User: What is the target, and where does the antibody sit on it?

Target: MTLRKPHSGKYLRPASEIALQSEQRLHKSLVRIGNDAAHYLRCFRTAHGRQLALNRVNAGIYVWTEAVWEHAPNRFQTMRKKRYTEHQPRIATLEANAARLYKGNPADYWCFPTLGDLDAFTDWYKAL

Starting antibody Fv: VH: EVQLVESGGGLVQPGGSLRLSCAASGFTLSDYWIHWVRQAPGKGLEWVASINASLGLTSYADSVKGRFTISADTSKNTAYLQMNSLRAEDTAVYYCAREYEDEYTGILHDALAYWGQGTLVTVSS VL: DIQMTQSPSSLSASVGDRVTITCRASQSVFLDLAWYQQKPGSAPSLLIYSITNLQSGVPSRFSGSRSGTDFTLTISSLQPEDFATYYCQQLSGGNRFTFGQGTKVEIK

Predicted starting complex, target first:
């Protein structure tokens, strides 16, 4: 697939196949929030109000969550990609679509090797 | 500008030890996954070890586990590879590398977009 | 770990030729994959990330594609500066990464 030119003069990438599959899984398990027209993200919340944002364009399973690393089971520790302190910048689209994940709050960014890992993580995350 | 500079390579005898350094500039090293990748003379690339200092996480290839230790000093913005019990098959150019961040979106990718120049380690009697 | 079998190990080609390099994954799973170019005496440089996306500054004659467990790097019209060694790297399999064995592209 080739990049499309972005609305603001930057190239936009189509959603990846793995992102679309991940989105279907999350939609069955979590409550959809945010704007469906957002290109880079699909956002969700748990029944308890915790937010999760799926990266739509990477060839892999990448999500932002609220900062939960202190509580995350050991099996997910090596799947953390980046930890944001409350002051660190991050993708601006989060502000309008999953504000608890945006600057002003700490957040975690994850890379799951398989859809099964995503499912297991989601089951744990929604129980919080 | 993102830059990585390796140092510390040299000639060492089998069973010896050596510490490699990867000095980072243009970014905060502890905020990213930093990798060591080696290349034996005339051979292909081999991943060796990775660290994310802010997460307190490390990972090692089976071929070096128990012998090599990756670490970072955030005050010096530098990663290290401590190599112990060196063997002839550890002879290689050692590169450090950082993951790619899309400058337009801020989205992180696992691909290695930033590489140092490499430092040669020779393990020979 | 996922093993990447890269083929061919070397090839000879002329300027203007279409060149195809393949990496095959040992397992039928979703994979993230990158392609690198390396010239003698230099560090590798990233060509393609996320299977199909060209890194900034990479000419459009390079492309990446996937069919099942087969990943392909294509150079549509080989240029003099493209004579180099090419590597794939699998990026999904937990936090353990593997490279293909490399493909040396030489002047015929």
């Amino acid at each position: 697939m080739t990049l499309r030119k972005p609305h603001s003069g930057k190239y936009l990438r189509p959603a990846s196949e793995i992102a679309l599959q991940s989105e279907q899984r999350l939609h069955k398990s979590l409550v959809r929030i945010g704007n469906d027209a957002a290109h880079y993200l699909r956002c969700f919340r748990t029944a308890h109000g915790r937010q999760l944002a799926l990266n739509r364009v990477n060839a892999g399973i990448y999500v932002w969550t609220e900062a939960v690393w202190e509580h995350a089971p050991n099996r997910f520790q090596t799947m953390r990609k980046k930890r944001y302190t409350e002051h660190q910048p991050r993708i601006a689209t989060l502000e309008a679509n999953a504000a608890r994940l945006y600057k002003g709050n700490p957040a975690d960014y994850w890379c799951f090797p398989t859809l099964g890992d995503l499912d297991a993580f989601t089951d744990w995350y929604k129980a919080l | 500008e993102v830059q990585l500079v390796e140092s510390g390579g040299g000639l060492v005898q089998p069973g010896g030890s050596l510490r490699l350094s990867c000095a980072a500039s243009g970014f905060t090293l502890s905020d990213y996954w930093i990798h060591w990748v080696r290349q034996a003379p005339g051979k292909g690339l081999e991943w060796v070890a990775s660290i994310n200092a802010s997460l307190g996480l490390t990972s090692y290839a089976d071929s070096v586990k128990g012998r090599f230790t990756i670490s970072a000093d955030t005050s010096k913005n530098t990663a290290y590879l401590q190599m112990n019990s060196l063997r002839a098959e550890d002879t290689a150019v050692y590169y450090c590398a950082r993951e790619y961040e899309d400058e337009y979106t801020g989205i992180l990718h696992d691909a290695l977009a930033y590489w140092g120049q490499g430092t040669l380690v020779t393990v020979s009697s | 770990d996922i093993q990447m079998t890269q083929s061919p190990s070397s090839l000879s080609a002329s300027v203007g030729d279409r060149v195809t390099i393949t990496c095959r994954a040992s397992q039928s799973v979703f994979l993230d994959l990158a392609w690198y170019q390396q010239k003698p005496g230099s560090a590798p440089s990233l060509l393609i990330y996320s299977i199909t996306n060209l890194q900034s500054g990479v000419p459009s004659r390079f492309s990446g594609s996937r069919s099942g467990t087969d990943f392909t790097l294509t150079i549509s019209s080989l240029q003099p500066e493209d004579f180099a060694t090419y590597y794939c790297q699998q990026l999904s399999g937990g936090n353990r990464f593997t490279f293909g064995q490399g493909t040396k592209v030489e002047i015929k």

Advisor: It is a Rhodanobacteraceae integrase, possibly a single domain. The site spans strands bearing Tyr62, Lys81, Lys82 and Tyr109, with neighbouring loops and helices. Numbering is sequential along each chain; HC and LC mark the antibody's heavy and light chains, and other residues are the target's. All structures and outcomes here are computed, without experimental checks.

User: Does changing HC tryptophan 33 to valine, LC phenylalanine 30 to serine and LC threonine 52 to tryptophan improve binding?

Advisor: No, predicted binding is far worse, with no reliable pose. HC Trp33 originally lies against Lys81 and hydrogen-bonds to the target backbone, LC Phe30 touches Ile18, and LC Thr52 has no steady partner. Removing both aromatic rings plausibly costs packing.

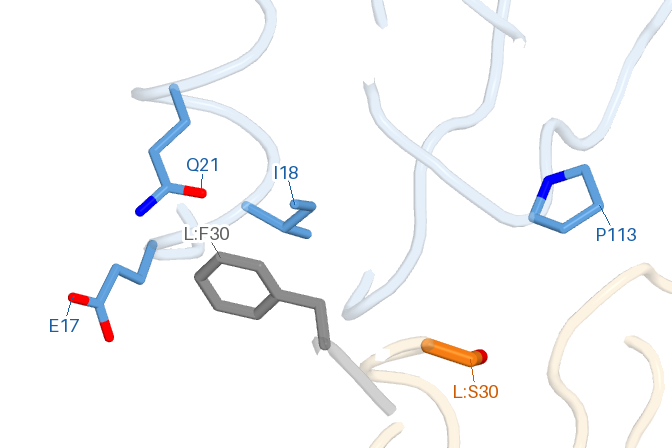
LC phenylalanine 30 to serine near Glu17, Ile18, Gln21 and Pro113, with the old side chain gray, the new orange and the target blue. Each close-up shows one of several predicted models, with close polar atoms joined by dashes; the text goes by what most predictions agree on, which may be fewer bonds.

User: How would you categorise HC serine 54 to asparagine with HC leucine 108 to proline?

Advisor: Affinity-enhancing in the prediction, and both carry forward. In CDR-H3, HC Pro108 keeps leucine's packing on Lys81, Lys82 and Tyr109 but loses its backbone hydrogen bond to Asn58. Proline may steady the loop, though the effect isn't isolated. HC position 54 makes no steady contact either way.

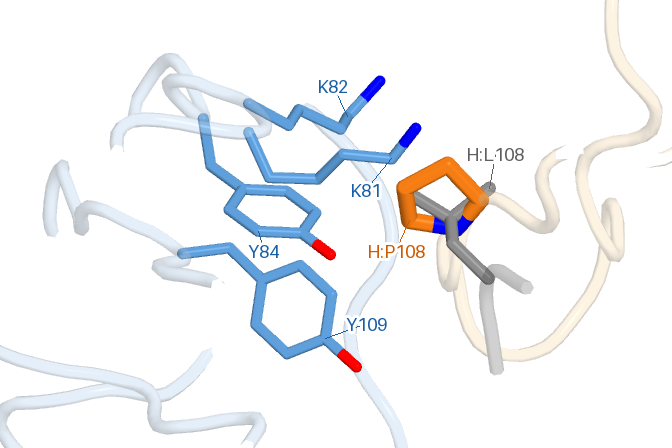
HC leucine 108 to proline beside Lys81, Lys82, Tyr84 and Tyr109.

User: Does HC aspartate 31 to tyrosine with LC leucine 54 to glutamine hurt binding?

Advisor: Yes, modelled binding suffers against the best design so far. Both residues at HC position 31 merely graze Gln88, and neither at LC position 54 engages the target. The pose shifts and HC Gly106 loses its backbone hydrogen bond to Tyr84, for no evident local reason.

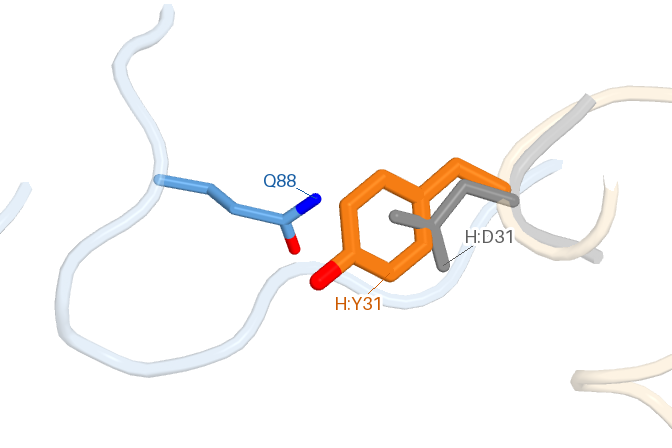
HC aspartate 31 to tyrosine near Gln88.

User: Do HC leucine 55 to phenylalanine and HC proline 108 to glycine tighten binding?

Advisor: No, binding is expected to be much weaker, and no dependable pose emerges. HC Leu55, in CDR-H2, had rested against Trp69, Arg80 and Lys81. Phenylalanine may crowd that spot, while glycine removes proline's packing surface and rigidity.

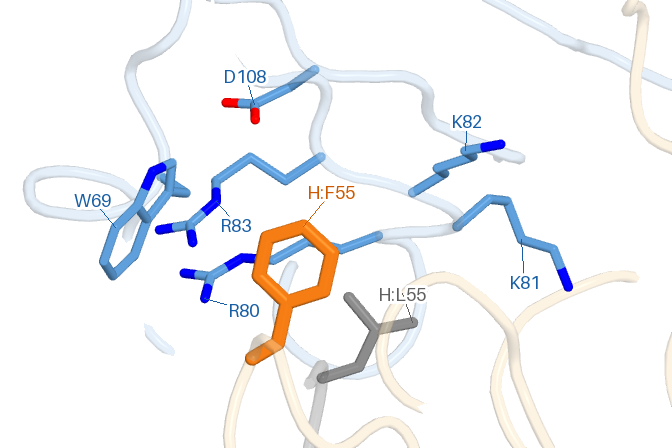
HC leucine 55 to phenylalanine near Trp69, Arg80, Lys81 and Arg83.

User: Where would you class HC proline 108 to leucine with LC asparagine 53 to arginine?

Advisor: Strongly affinity-reducing, by prediction, with the placement uncertain. The variant gives up proline's fit against Lys81, Lys82 and Tyr109. LC Asn53, in CDR-L2, had touched Arg13, which may repel an arginine.

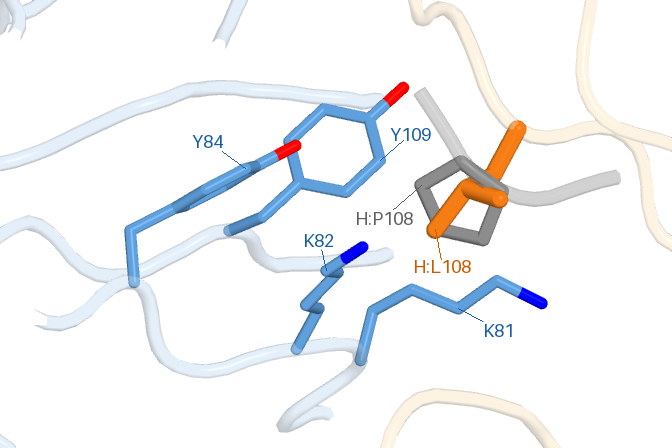
HC proline 108 to leucine beside Lys81, Lys82 and Tyr109.

User: Is binding harmed by HC leucine 55 to isoleucine and HC leucine 57 to glutamine?

Advisor: Yes, computed binding falls, and the pose moves. HC Ile55 touches Arg80 and Arg83 but loses Trp69, Lys81 and a backbone hydrogen bond to Arg80, perhaps because it branches differently. HC Gln57 trades Thr78 for packing on Arg80 and a hydrogen bond to Gln77's backbone.

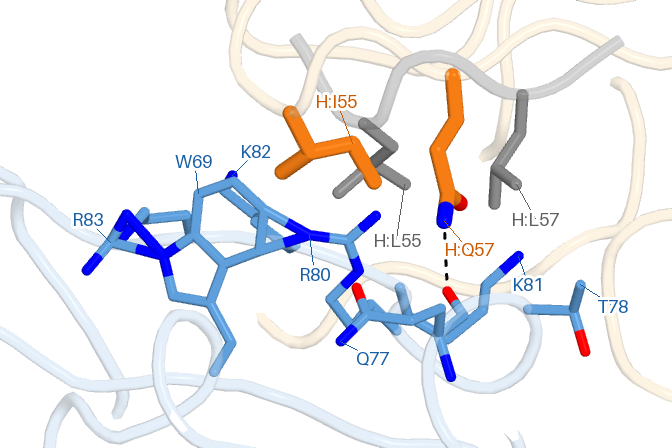
HC leucine 55 to isoleucine and HC leucine 57 to glutamine near Trp69, Gln77, Thr78 and Arg80.

User: Does the antibody stick better with HC asparagine 52 to glutamine, HC proline 108 to leucine and LC asparagine 53 to arginine?

Advisor: No, predicted binding is worse. HC position 52 still only brushes Lys81. HC Leu108 regains the Asn58 hydrogen bond but leaves Lys81, and CDR-H3 loses its salt bridge to Lys82 and backbone bonds to Tyr84 and Ile91. LC Arg53 bonds to Pro14's backbone but brings like charge close to Arg13.

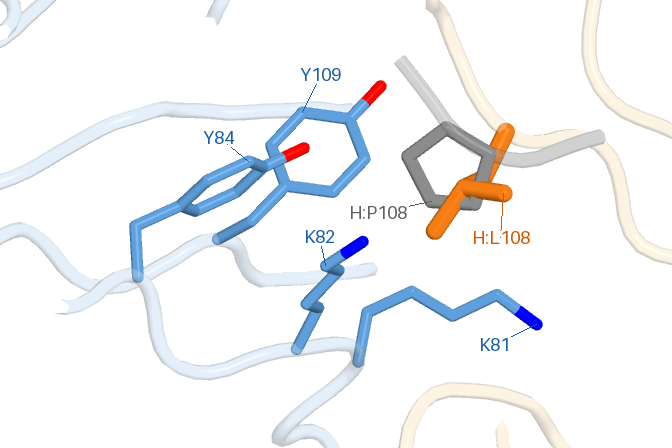
HC proline 108 to leucine near Lys81, Lys82, Tyr84 and Tyr109.

User: What category fits HC leucine 55 to tyrosine with HC aspartate 110 to glycine?

Advisor: Sharply affinity-reducing in the model. HC Tyr55 keeps Trp69 but exchanges Arg80 and Lys81 for Arg83. Glycine removes HC Asp110's salt bridge with Lys81, a plausible cost beside this positive patch.

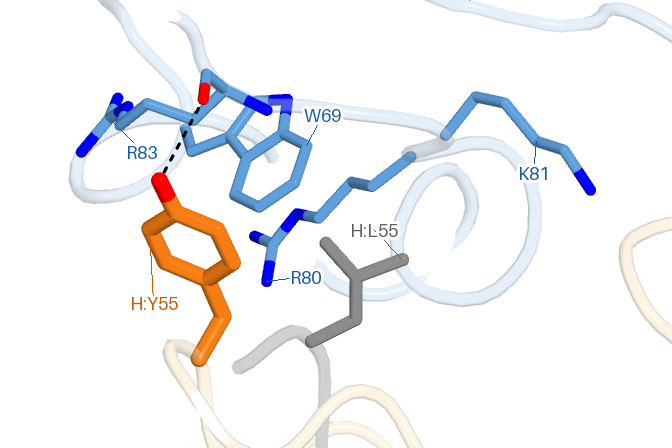
HC leucine 55 to tyrosine near Trp69, Arg80, Lys81 and Arg83.

User: Does binding suffer with HC threonine 105 to lysine and LC tyrosine 49 to histidine?

Advisor: No, the variant is predicted to be essentially neutral, and is not kept. HC Lys105 preserves threonine's packing and backbone hydrogen bond with Ile91, an interaction that needs no particular side chain. LC position 49 loses only a glancing contact with Lys10.

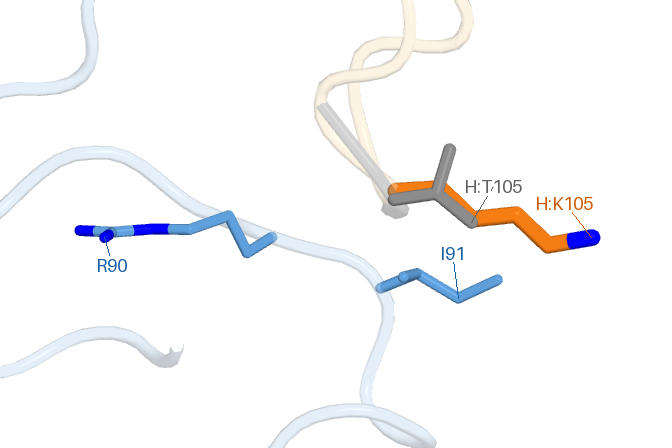
HC threonine 105 to lysine beside Arg90 and Ile91.

User: Do LC asparagine 53 to serine and LC leucine 91 to lysine strengthen binding?

Advisor: Yes, modelled binding improves, making this the best design so far. LC Ser53's small hydroxyl hydrogen-bonds to Arg13, which asparagine only touched. In CDR-L3, LC Lys91 approaches Lys81 where leucine had no steady contact, and that like charge offers no obvious benefit. Elsewhere, HC Trp33 regains Lys81 packing and HC Asp110 bonds to Tyr62.

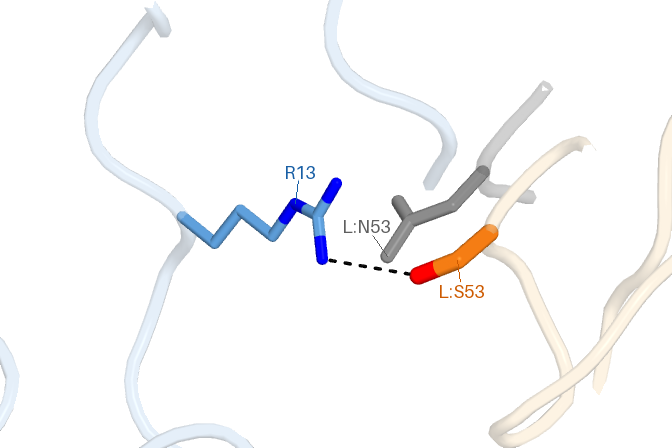
LC asparagine 53 to serine beside Arg13.

User: How do you categorise LC aspartate 32 to glutamate with LC serine 92 to glutamine?

Advisor: Affinity-reducing, as computed. In CDR-L1, glutamate gains a hydrogen bond to Asn58 but loses those to Tyr62 and Ala59's backbone, suggesting that aspartate's shorter reach fits better. LC position 92 stays disengaged.

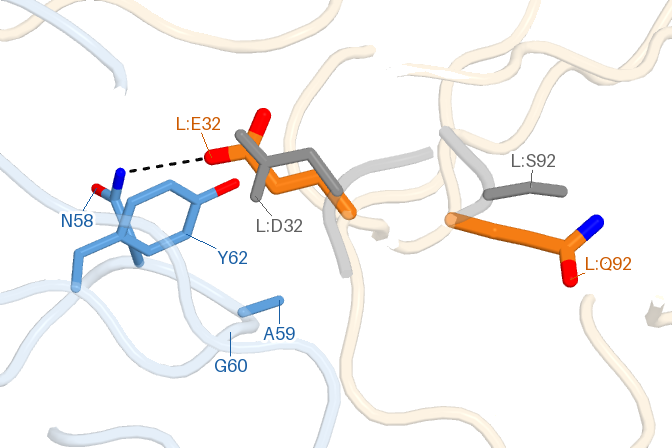
LC aspartate 32 to glutamate and LC serine 92 to glutamine near Asn58, Ala59 and Tyr62.

User: Is there a penalty for LC glutamine 55 to tyrosine with LC glycine 93 to leucine?

Advisor: No, expected binding stays about level, and neither is retained. LC Leu93 adds packing on Pro113, while HC Trp33 loses it on Lys81, possibly cancelling out. LC position 55 finds no steady partner before or after.

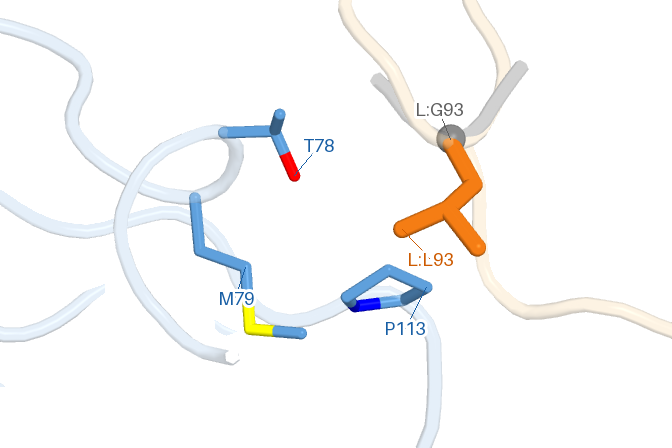
LC glycine 93 to leucine near Thr78, Met79 and Pro113.

User: Does LC lysine 91 to phenylalanine with LC glycine 93 to leucine improve binding?

Advisor: No, predicted binding is far worse. LC Leu93 again reaches Pro113, and LC Phe91 scarcely meets Lys81, which loses HC Trp33's packing and HC Glu99's salt bridge. Since the previous variant tolerates LC Leu93, phenylalanine is the likelier cause, despite removing a like charge.

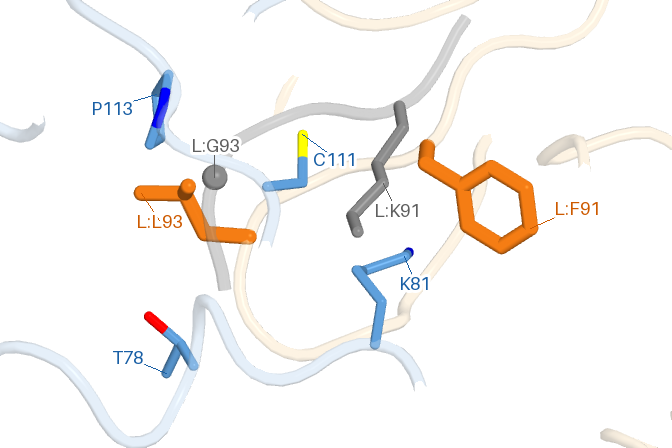
LC glycine 93 to leucine and LC lysine 91 to phenylalanine near Thr78, Lys81, Cys111 and Pro113.

User: Which category suits HC leucine 57 to arginine, HC histidine 109 to tyrosine and LC valine 29 to threonine?

Advisor: Affinity-enhancing, the prediction says, and all carry forward. HC position 57 moves from Arg80 to Thr78. HC Tyr109 lies against Asn58, which histidine only skimmed. LC Thr29 newly meets Pro113, and LC Phe30 leaves Ile18 for Cys111 and Pro113. This broader packing may explain the gain, though no substitution is isolated.

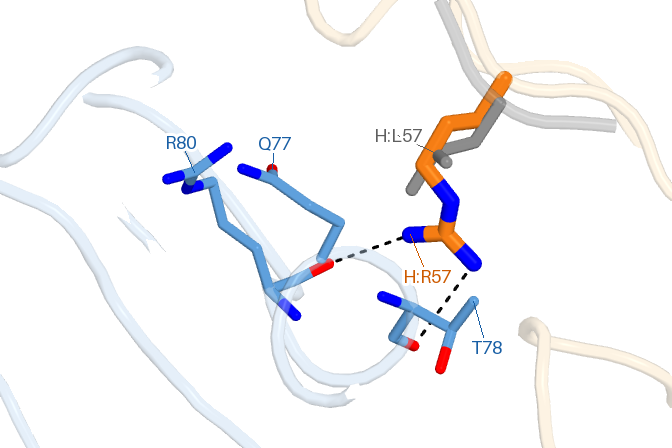
HC leucine 57 to arginine near Gln77, Thr78 and Arg80.

User: Which design is best overall?

Advisor: That last variant, predicted to bind far better than the start, with a confidently modelled interface.

Final design: VH: EVQLVESGGGLVQPGGSLRLSCAASGFTLSDYWIHWVRQAPGKGLEWVASINANLGRTSYADSVKGRFTISADTSKNTAYLQMNSLRAEDTAVYYCAREYEDEYTGIPYDALAYWGQGTLVTVSS VL: DIQMTQSPSSLSASVGDRVTITCRASQSTFLDLAWYQQKPGSAPSLLIYSITSLQSGVPSRFSGSRSGTDFTLTISSLQPEDFATYYCQQKSGGNRFTFGQGTKVEIK

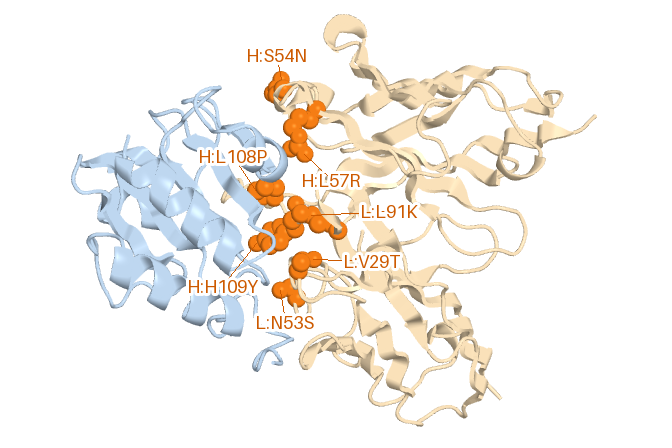
The final complex, with the target pale blue, the antibody pale orange and side chains differing from the start as orange spheres.

User: What does this target want from a binder?

Advisor: The predictions favor acidic partners for its lysines: HC Glu99 and HC Asp110 for Lys81, and HC Glu101 for Lys82. Around them they favor packing from aromatic HC Trp33 and HC Tyr109, rigid HC Pro108, and aliphatic HC Leu55 and HC Ile107, with CDR-H3 backbone bonds to Tyr84 and Ile91. They also favor short polar LC Asp32 and LC Ser53 facing Tyr62 and Arg13, and LC Thr29 and aromatic LC Phe30 against Pro113.

Although the evidence comes from combined substitutions, they argue against aromatics at HC position 55 or LC position 91, glycine at HC positions 108 or 110, arginine facing Arg13, and lengthening LC Asp32.